# Exploring a minibinder's interface with a TlpA family reductase

A lone arginine, set in the middle of a β-strand, marks the binding site on this TlpA family protein disulfide reductase from Micrococcales. Beyond the strand, a loop bearing a proline and an aspartate leads into a helix. Models generated every complex described here, so structures and effects on binding are predictions, not measurements.

Target sequence: MTTDHPGKVVVVNVWASWCGPCRKEAPDLAAASRDTAKTARFVGLNIRDDREAAQAFTRAFKTPYPSIFDPEGKQLVKFSGQLSTTAIPTTLVIDRAGRSAARITGPVDRDTLAALITDTANGK

Starting binder, 83 residues: SKLIIDIDLSLSEKEVRKELREIRRKLRKAGVSEALIRLIARALLSIYKNKTSMEIEIFLDPNVKVKIKERSDGTARVIVERR

Structure prediction before any mutation:
Amino acid sequence: MTTDHPGKVVVVNVWASWCGPCRKEAPDLAAASRDTAKTARFVGLNIRDDREAAQAFTRAFKTPYPSIFDPEGKQLVKFSGQLSTTAIPTTLVIDRAGRSAARITGPVDRDTLAALITDTANGK
Amino acid sequence: SKLIIDIDLSLSEKEVRKELREIRRKLRKAGVSEALIRLIARALLSIYKNKTSMEIEIFLDPNVKVKIKERSDGTARVIVERR
Repeated sequence: MTTDHPGKVVVVNVWASWCGPCRKEAPDLAAASRDTAKTARFVGLNIRDDREAAQAFTRAFKTPYPSIFDPEGKQLVKFSGQLSTTAIPTTLVIDRAGRSAARITGPVDRDTLAALITDTANGK
Repeated sequence: SKLIIDIDLSLSEKEVRKELREIRRKLRKAGVSEALIRLIARALLSIYKNKTSMEIEIFLDPNVKVKIKERSDGTARVIVERR
């Protein structure tokens, strides 16, 4: 997984199919992704999971953005210092310059995430 | 310096919105930008309305770090730290 989407905010969501709070937030993430599609790109980071279970999750929730299958957390280490928590779900908002703008631990709602993305995109 | 604000989220929505107005005043007096104040208020109301256990760290303003977390006693804590 990379954050090389120049000119856009990048949203990284760390999740697993067996995670109840991840299921709780999934509809809100999908909605926020659609709300902010012109200014942000979303990417999931699926950890400690089974590939078939993860695929079933994305079909069930109609997740509109791709996820990287990372069962051993090898891609997660690339965000050291930014995603130092093992708590899932975790959502990281990265500005256009590649810097962390916000980190959310626990399930996030549509409106809060869209606002964070918008303010990050505007340099606020 | 550090500003710590607690809000009781077990209150009625009317009472929570009243406390949010006072929180906005405190944050404004502390020099927090209007954009950041709006984000903080939105996050607190989201925690209240959705009953979502959410912890948010905001790094948007290089002069101010904000952390919002729900506590076990039903309050939410806003921590604003100037740099």

The binder's second strand pairs with the target's, the backbones of Glu55, Glu57 and Phe59 hydrogen-bonding to target Thr105, Arg103 and Ala101. Its second helix lies against the target's loop and helix. Substitutions are always in the binder, and the starting design serves as the current lead until something outperforms it.

## Trial 1: Ser53 to Thr, Ile56 to Phe

Ser53 grazes the target's Thr105–Pro107 stretch, and Ile56 rests on target Ile104. Predicted binding is about unchanged, so the lead stays. Phe56 also reaches target Thr112, but binder Met54 and Ile58 lose hydrophobic contacts, which may offset that.

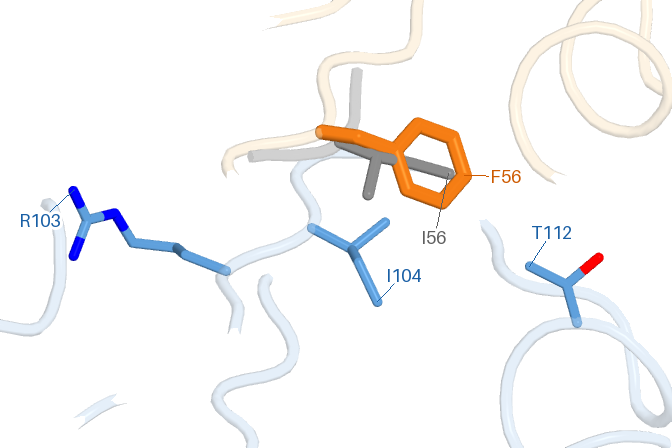
Ile56 to Phe near target Ile104 and Thr112, with the old side chain gray, the new one orange and target residues blue. Only one of the repeated predictions is pictured each time, with dashes for its possible hydrogen bonds; the description keeps to bonds found in a majority of the models.

## Trial 2: Leu39 to Val, Glu55 to Asn, Phe59 to Tyr

Leu39 lies on target Ala115, Leu116 and Asp119, Glu55 pairs with Thr105, and Phe59 covers Ser100 through Arg103. The result is a predicted loss. Strand pairing survives, but Val39 retains only Asp119 and Tyr59 leaves Arg103, so thinner packing is a plausible cause.

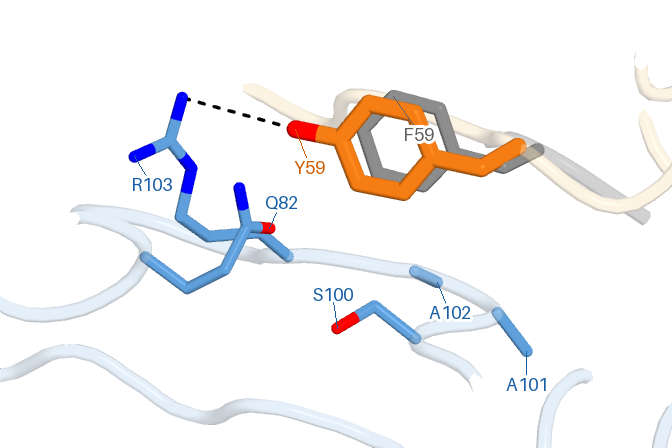
Phe59 to Tyr beside target Ser100 through Arg103.

## Trial 3: Leu39 to Phe, Leu60 to Asp

Leu39 sits on the target helix, while Leu60 nestles among target Ala101, Asp119, Thr120 and Lys124. The pair is predicted to diminish binding sharply. Phe39 still meets the helix, but Asp60 only brushes Lys124. A carboxylate probably makes a poor replacement for a greasy side chain near the acidic Asp119.

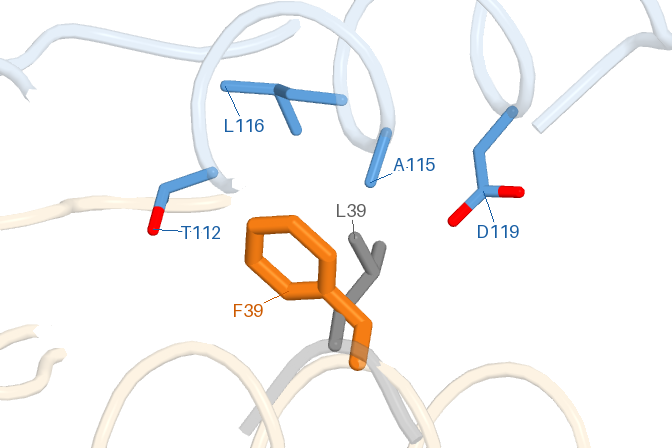
Leu39 to Phe against target Thr112, Ala115, Leu116 and Asp119.

## Trial 4: Glu55 to Gln, Glu57 to Lys

Both glutamates pair with the target strand, and Glu57 adds a salt bridge to target Arg103. This variant is expected to be a much weaker binder. The backbone bonds hold, but Lys57 puts a positive charge beside the arginine, and binder Phe59 loses packing. Repulsion likely contributes.

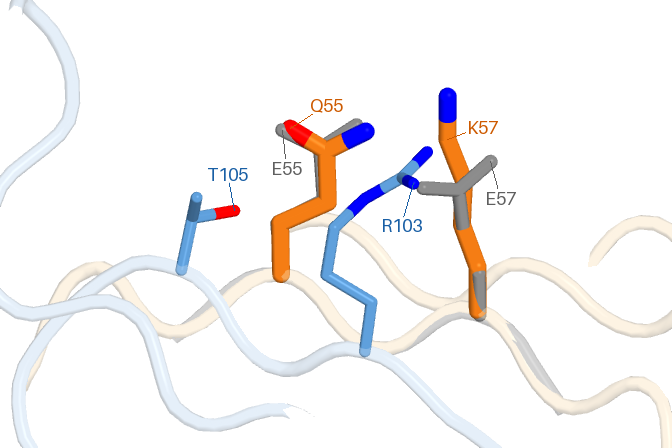
Glu57 to Lys and Glu55 to Gln, opposite target Arg103 and Thr105.

## Trial 5: Ala43 to Val, Ser46 to Gln

Ala43 scarcely reaches target Thr112, and Ser46 hydrogen-bonds to target Asp109. Together these are predicted to boost binding, and both enter the current lead. Val43 remains marginal, whereas Gln46 bonds to the target backbone at Pro107 and Asp109, bonds to Thr112, and rests against Val108 and Asp109. Its longer reach and an amide that both donates and accepts hydrogen bonds probably explain the improvement, though it is not tested alone.

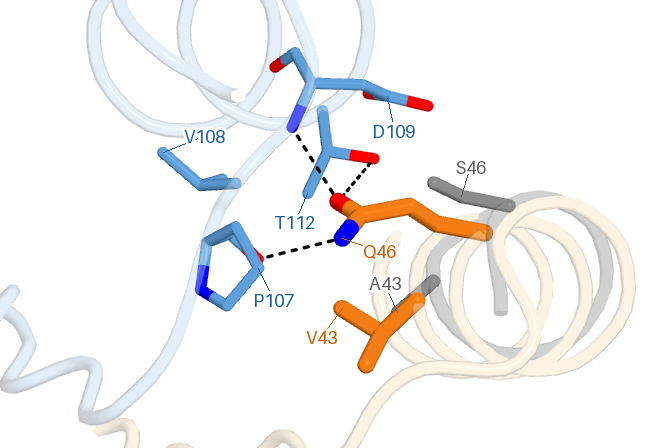
Ser46 to Gln and Ala43 to Val by target Pro107, Val108, Asp109 and Thr112.

## Trial 6: Tyr48 to Trp, Asp73 to Lys

Neither original residue has a lasting contact with the target. Predicted binding holds level, and the lead is kept. The replacements make no steady contact either, consistent with positions outside the interface.

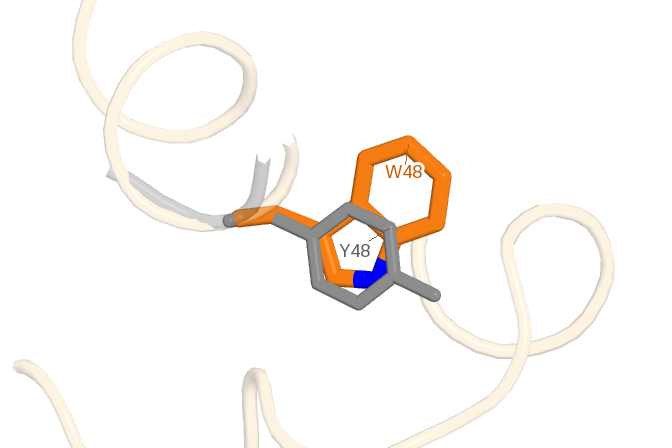
Tyr48 to Trp, with no target residue near enough to draw.

## Trial 7: Ala35 to Glu, Gln46 to Arg, Glu57 to Asp

Ala35 skims target Asp119, Gln46 grips the target loop, and Glu57 bridges to Arg103. A predicted loss follows. Glu35 has no steady partner, Asp57 keeps the bridge, and Arg46 gives up the loop for a salt bridge with target Asp111. That new charge pair seems not to repay the lost hydrogen bonds.

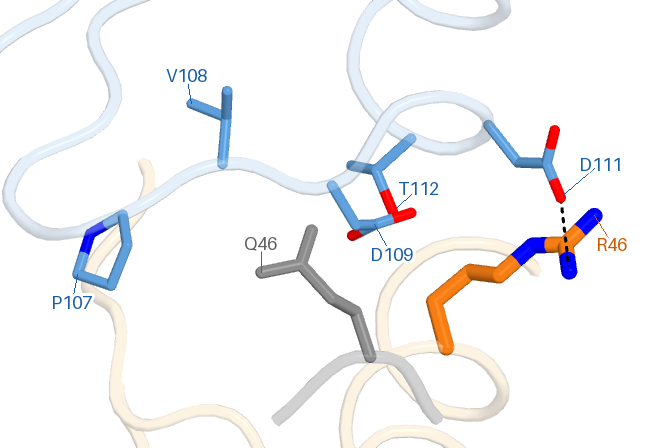
Gln46 to Arg near target Pro107, Asp109, Asp111 and Thr112.

## Trial 8: Ala35 to Lys, Ser53 to Ala, Glu57 to Trp

Ala35 and Ser53 sit at the fringe of the interface, while Glu57 pairs its charge with target Arg103. No clear change in binding is predicted, and the lead stands. Trp57 lies against the arginine, and Lys35 meets target Asp119. The salt bridge therefore looks replaceable, perhaps because an aromatic face also suits arginine, though Lys35 may be compensating.

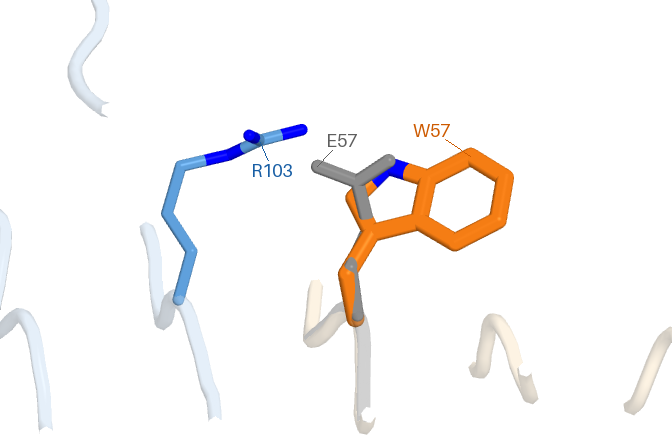
Glu57 to Trp alongside target Arg103.

## Trial 9: Gln46 to His, Glu57 to Asn

Gln46 ties the target loop to target Thr112, and Glu57 engages Arg103. The variant is expected to be a weaker binder. His46 still bonds to Pro107 and Asp109 but misses Thr112, and Asn57 keeps just its backbone bond. Either shortfall could be responsible.

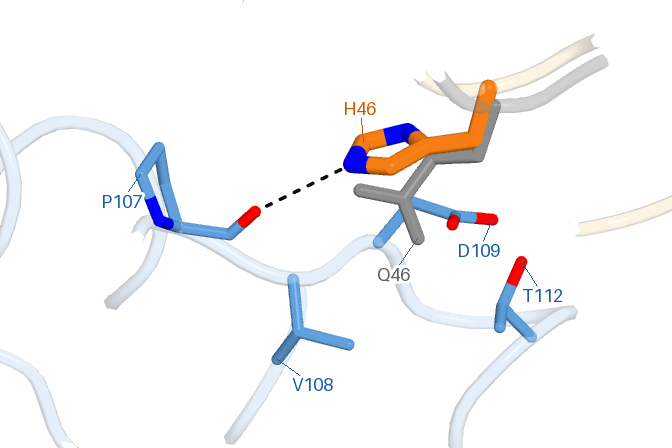
Gln46 to His at target Pro107, Val108, Asp109 and Thr112.

## Trial 10: Leu39 to Phe, Ile56 to Met, Glu57 to Gln

In the current lead, these residues meet target Leu116, Ile104 and Arg103, respectively. The predicted loss is large. All keep those partners, although Gln57 offers only hydrogen bonding in place of the salt bridge, and binder Gln46 loses its bond to the Asp109 backbone. Such modest shifts do not fully explain the drop.

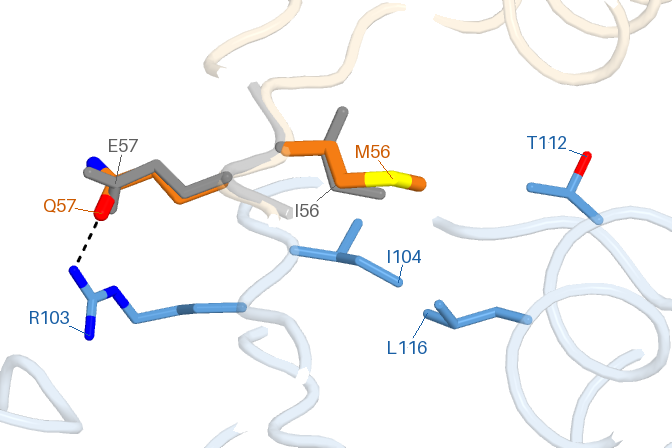
Glu57 to Gln and Ile56 to Met near target Arg103, Ile104 and Leu116.

## Trial 11: Leu39 to Tyr, Asn50 to Arg, Ile58 to Trp

Leu39 leans on target Leu116, while Asn50 lightly touches Asp109 and Ile58 skirts Ala101 and Ala102. This set is predicted to diminish binding greatly. The model finds no reliable placement for the binder, so new contacts cannot be read. Every replacement is larger, making crowding one possibility.

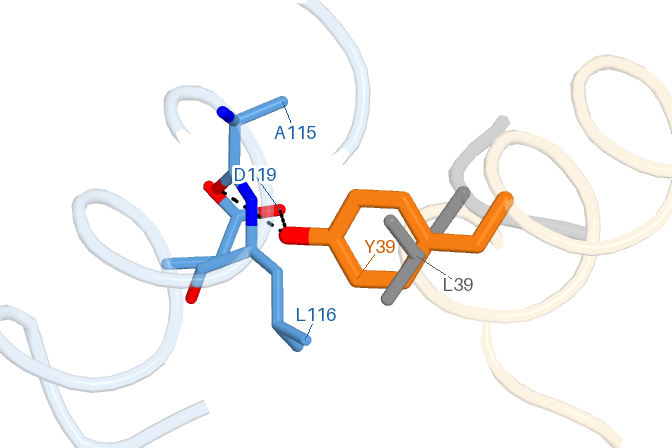
Leu39 to Tyr with target Ala115, Leu116 and Asp119.

## Trial 12: Arg42 to Phe, Thr52 to Ser, Leu60 to Gly

Arg42 lies along target Thr112 and Ala115, Thr52 touches target Lys24, and Leu60 meets Asp119 and Thr120. A steep predicted loss results, with the binding arrangement left uncertain. Glycine removes the side chain at 60 and may loosen that loop, but no single cause can be assigned.

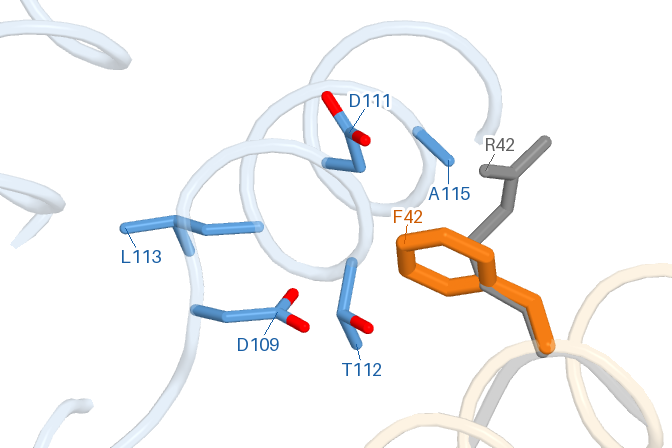
Arg42 to Phe, overlaid on the earlier design's pose, near target Asp111, Thr112 and Ala115.

## Trial 13: Gln46 to Leu, Glu55 to Val, Leu60 to Phe

Gln46 bonds to the target loop, Glu55 pairs with target Thr105, and Leu60 contacts the target helix. This design is expected to be a far weaker binder. Val55 preserves the pairing, and Phe60 finds Ala101, Asp119 and Lys124. Leu46 merely rests on Thr112, and its inability to form side-chain hydrogen bonds is a likely cost.

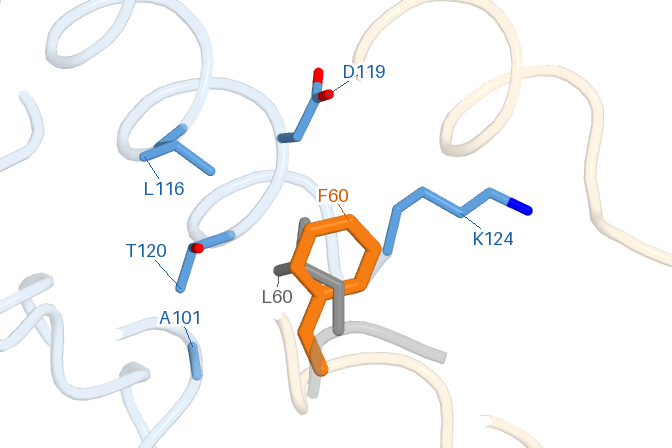
Leu60 to Phe among target Ala101, Asp119, Thr120 and Lys124.

## Trial 14: Arg42 to Ser, Glu55 to Tyr, Glu57 to Ala

Arg42 covers target Thr112 and Ala115, and the glutamates face Thr105 and Arg103. The combination is predicted to diminish binding severely. Ser42 hydrogen-bonds to Thr112 and the strands stay paired, but neither Ala57 nor binder Phe59 now engages the arginine's side chain. Backbone pairing alone appears insufficient.

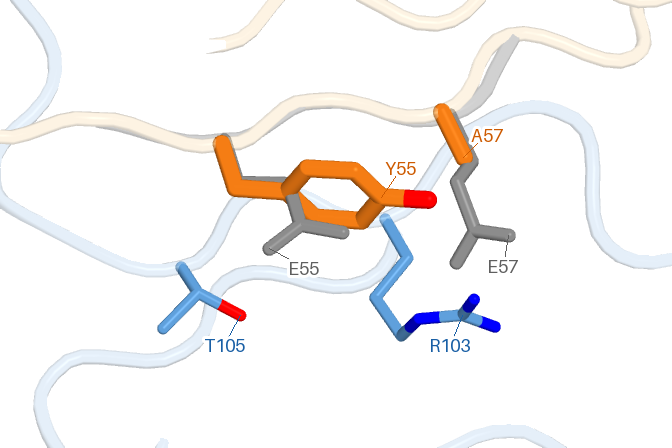
Glu57 to Ala and Glu55 to Tyr across from target Arg103 and Thr105.

## Trial 15: Ala35 to Glu, Gln46 to Ile, Leu60 to Val

Ala35 sits near target Asp119, Gln46 holds the target loop, and Leu60 touches Asp119 and Thr120. The outcome is a large predicted loss, and no trustworthy complex emerges. Isoleucine cannot reproduce glutamine's hydrogen bonds, and Glu35 might repel Asp119, but both explanations are conjecture.

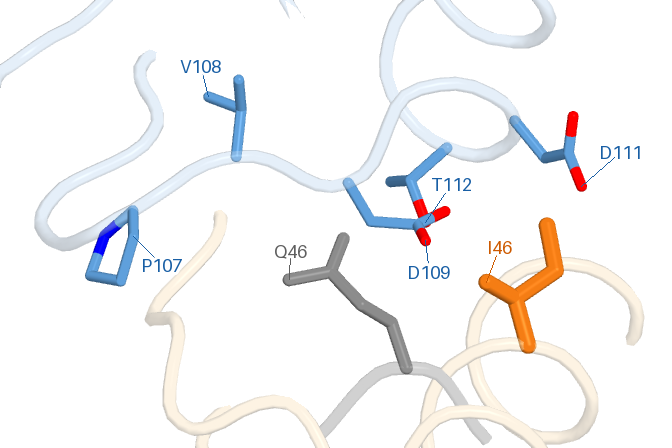
Gln46 to Ile beside target Pro107, Asp109 and Thr112.

## Trial 16: Gln46 to Asp, Glu57 to Val

Gln46 bonds to the target's Pro107, Asp109 and Thr112, and Glu57 bridges to Arg103. A much weaker binder is expected. Asp46 keeps the Thr112 bond but brings negative charge close to Asp109, while Val57 forfeits the salt bridge. Electrostatics probably suffer at both places.

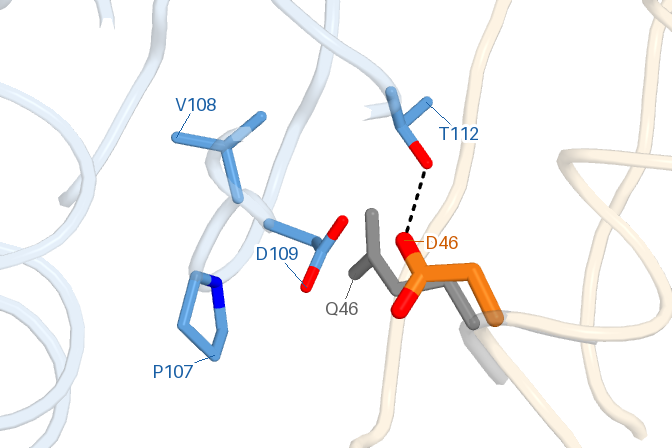
Gln46 to Asp next to target Asp109 and Thr112.

## Trial 17: Val43 to Leu, Gln46 to Met, Leu60 to Val

Val43 grazes target Thr112, Gln46 bonds along the target loop, and Leu60 rests on Asp119 and Thr120. These are predicted to diminish binding. Leu43 reaches Thr112, Val60 shifts toward Ala101 and Lys124, and Met46 lies on Val108, Asp109 and Thr112. Methionine seems to fill glutamine's space without replacing its polar interactions.

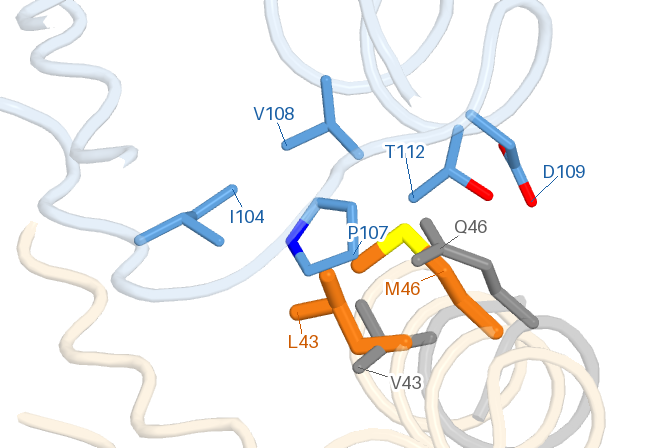
Gln46 to Met and Val43 to Leu near target Val108, Asp109 and Thr112.

## Trial 18: Leu39 to Ile, Arg42 to Gln, Met54 to Leu

Leu39 contacts target Leu116, Arg42 spans Thr112 and Ala115, and Met54 touches Ile104. The trio brings a predicted loss. Ile39 actually meets more of the helix, Leu54 keeps Ile104, and Gln42 loses Ala115. The contacts offer no clear explanation.

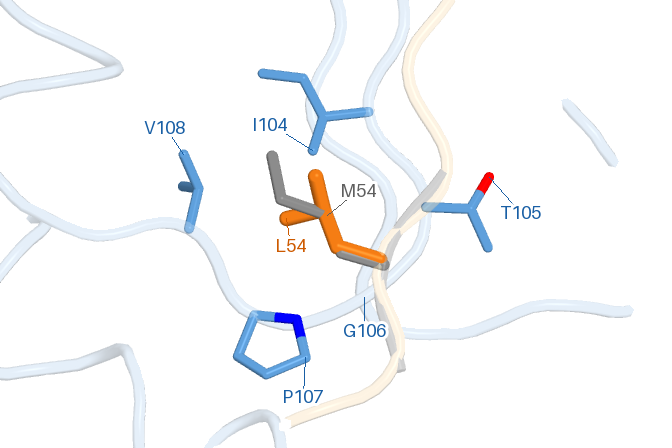
Met54 to Leu along target Ile104 through Val108.

## Trial 19: Ser53 to Lys, Ile56 to Val, Val80 to Ala

Ser53 brushes target Thr105–Pro107, Ile56 sits on Ile104, and Val80 has no regular target contact. The result is a predicted gain, and all three join the current lead. Their own contacts scarcely change, but binder Leu39 regains target Ala115 and Asp119, and Met54 regains Val108. Smaller side chains may let the binder settle differently, although no substitution can be credited individually.

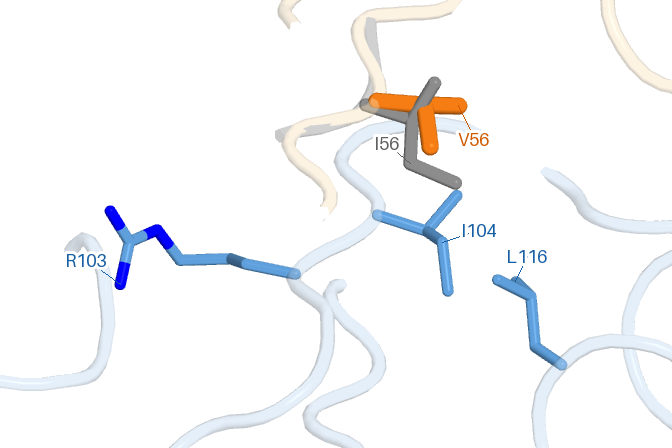
Ile56 to Val near target Arg103, Ile104 and Leu116.

## What this target asks of a binder

The best design overall comes from trial 19. It carries Val43, Gln46, Lys53, Val56 and Ala80, and is expected to be a much stronger binder than the start, with a confidently modelled interface.

Final sequence: SKLIIDIDLSLSEKEVRKELREIRRKLRKAGVSEALIRLIARVLLQIYKNKTKMEVEIFLDPNVKVKIKERSDGTARVIAERR

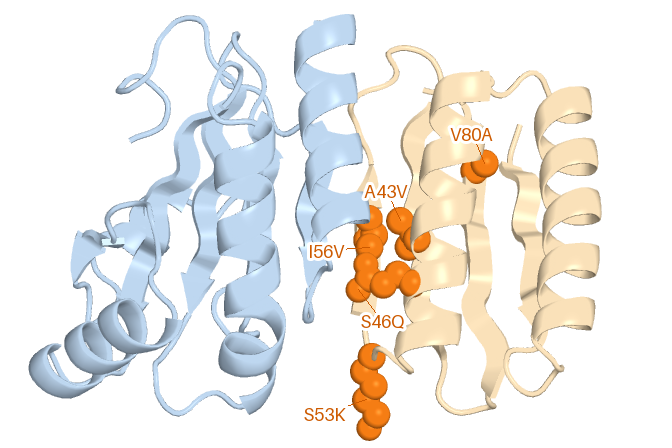
The final complex, with the target pale blue, the binder pale orange and side chains that differ from the start as orange spheres.

The predictions favor a binder strand paired with the target through the backbones of positions 55, 57 and 59, and supported by side chains. Glutamate at 57 complements target Arg103, with tryptophan tolerated in one combination, while Phe59 covers the adjoining strand. At 46, they favor glutamine, whose neutral amide links the target's Pro107–Asp109 loop to Thr112.

Around these polar contacts, they favor moderately sized hydrophobic residues: Met54, Val56 and Ile58 against target Val108, Ile104 and Leu116, with Leu39 and Leu60 on the target helix and Arg42 lying over Ala115. Positions 48 and 73 appear permissive.

Because substitutions came in groups, the cautions are inferences. The predictions argue against like charges near target Arg103 or Asp109, nonpolar side chains at 46, aromatic rings at 39, and replacing Leu60, especially with aspartate or glycine.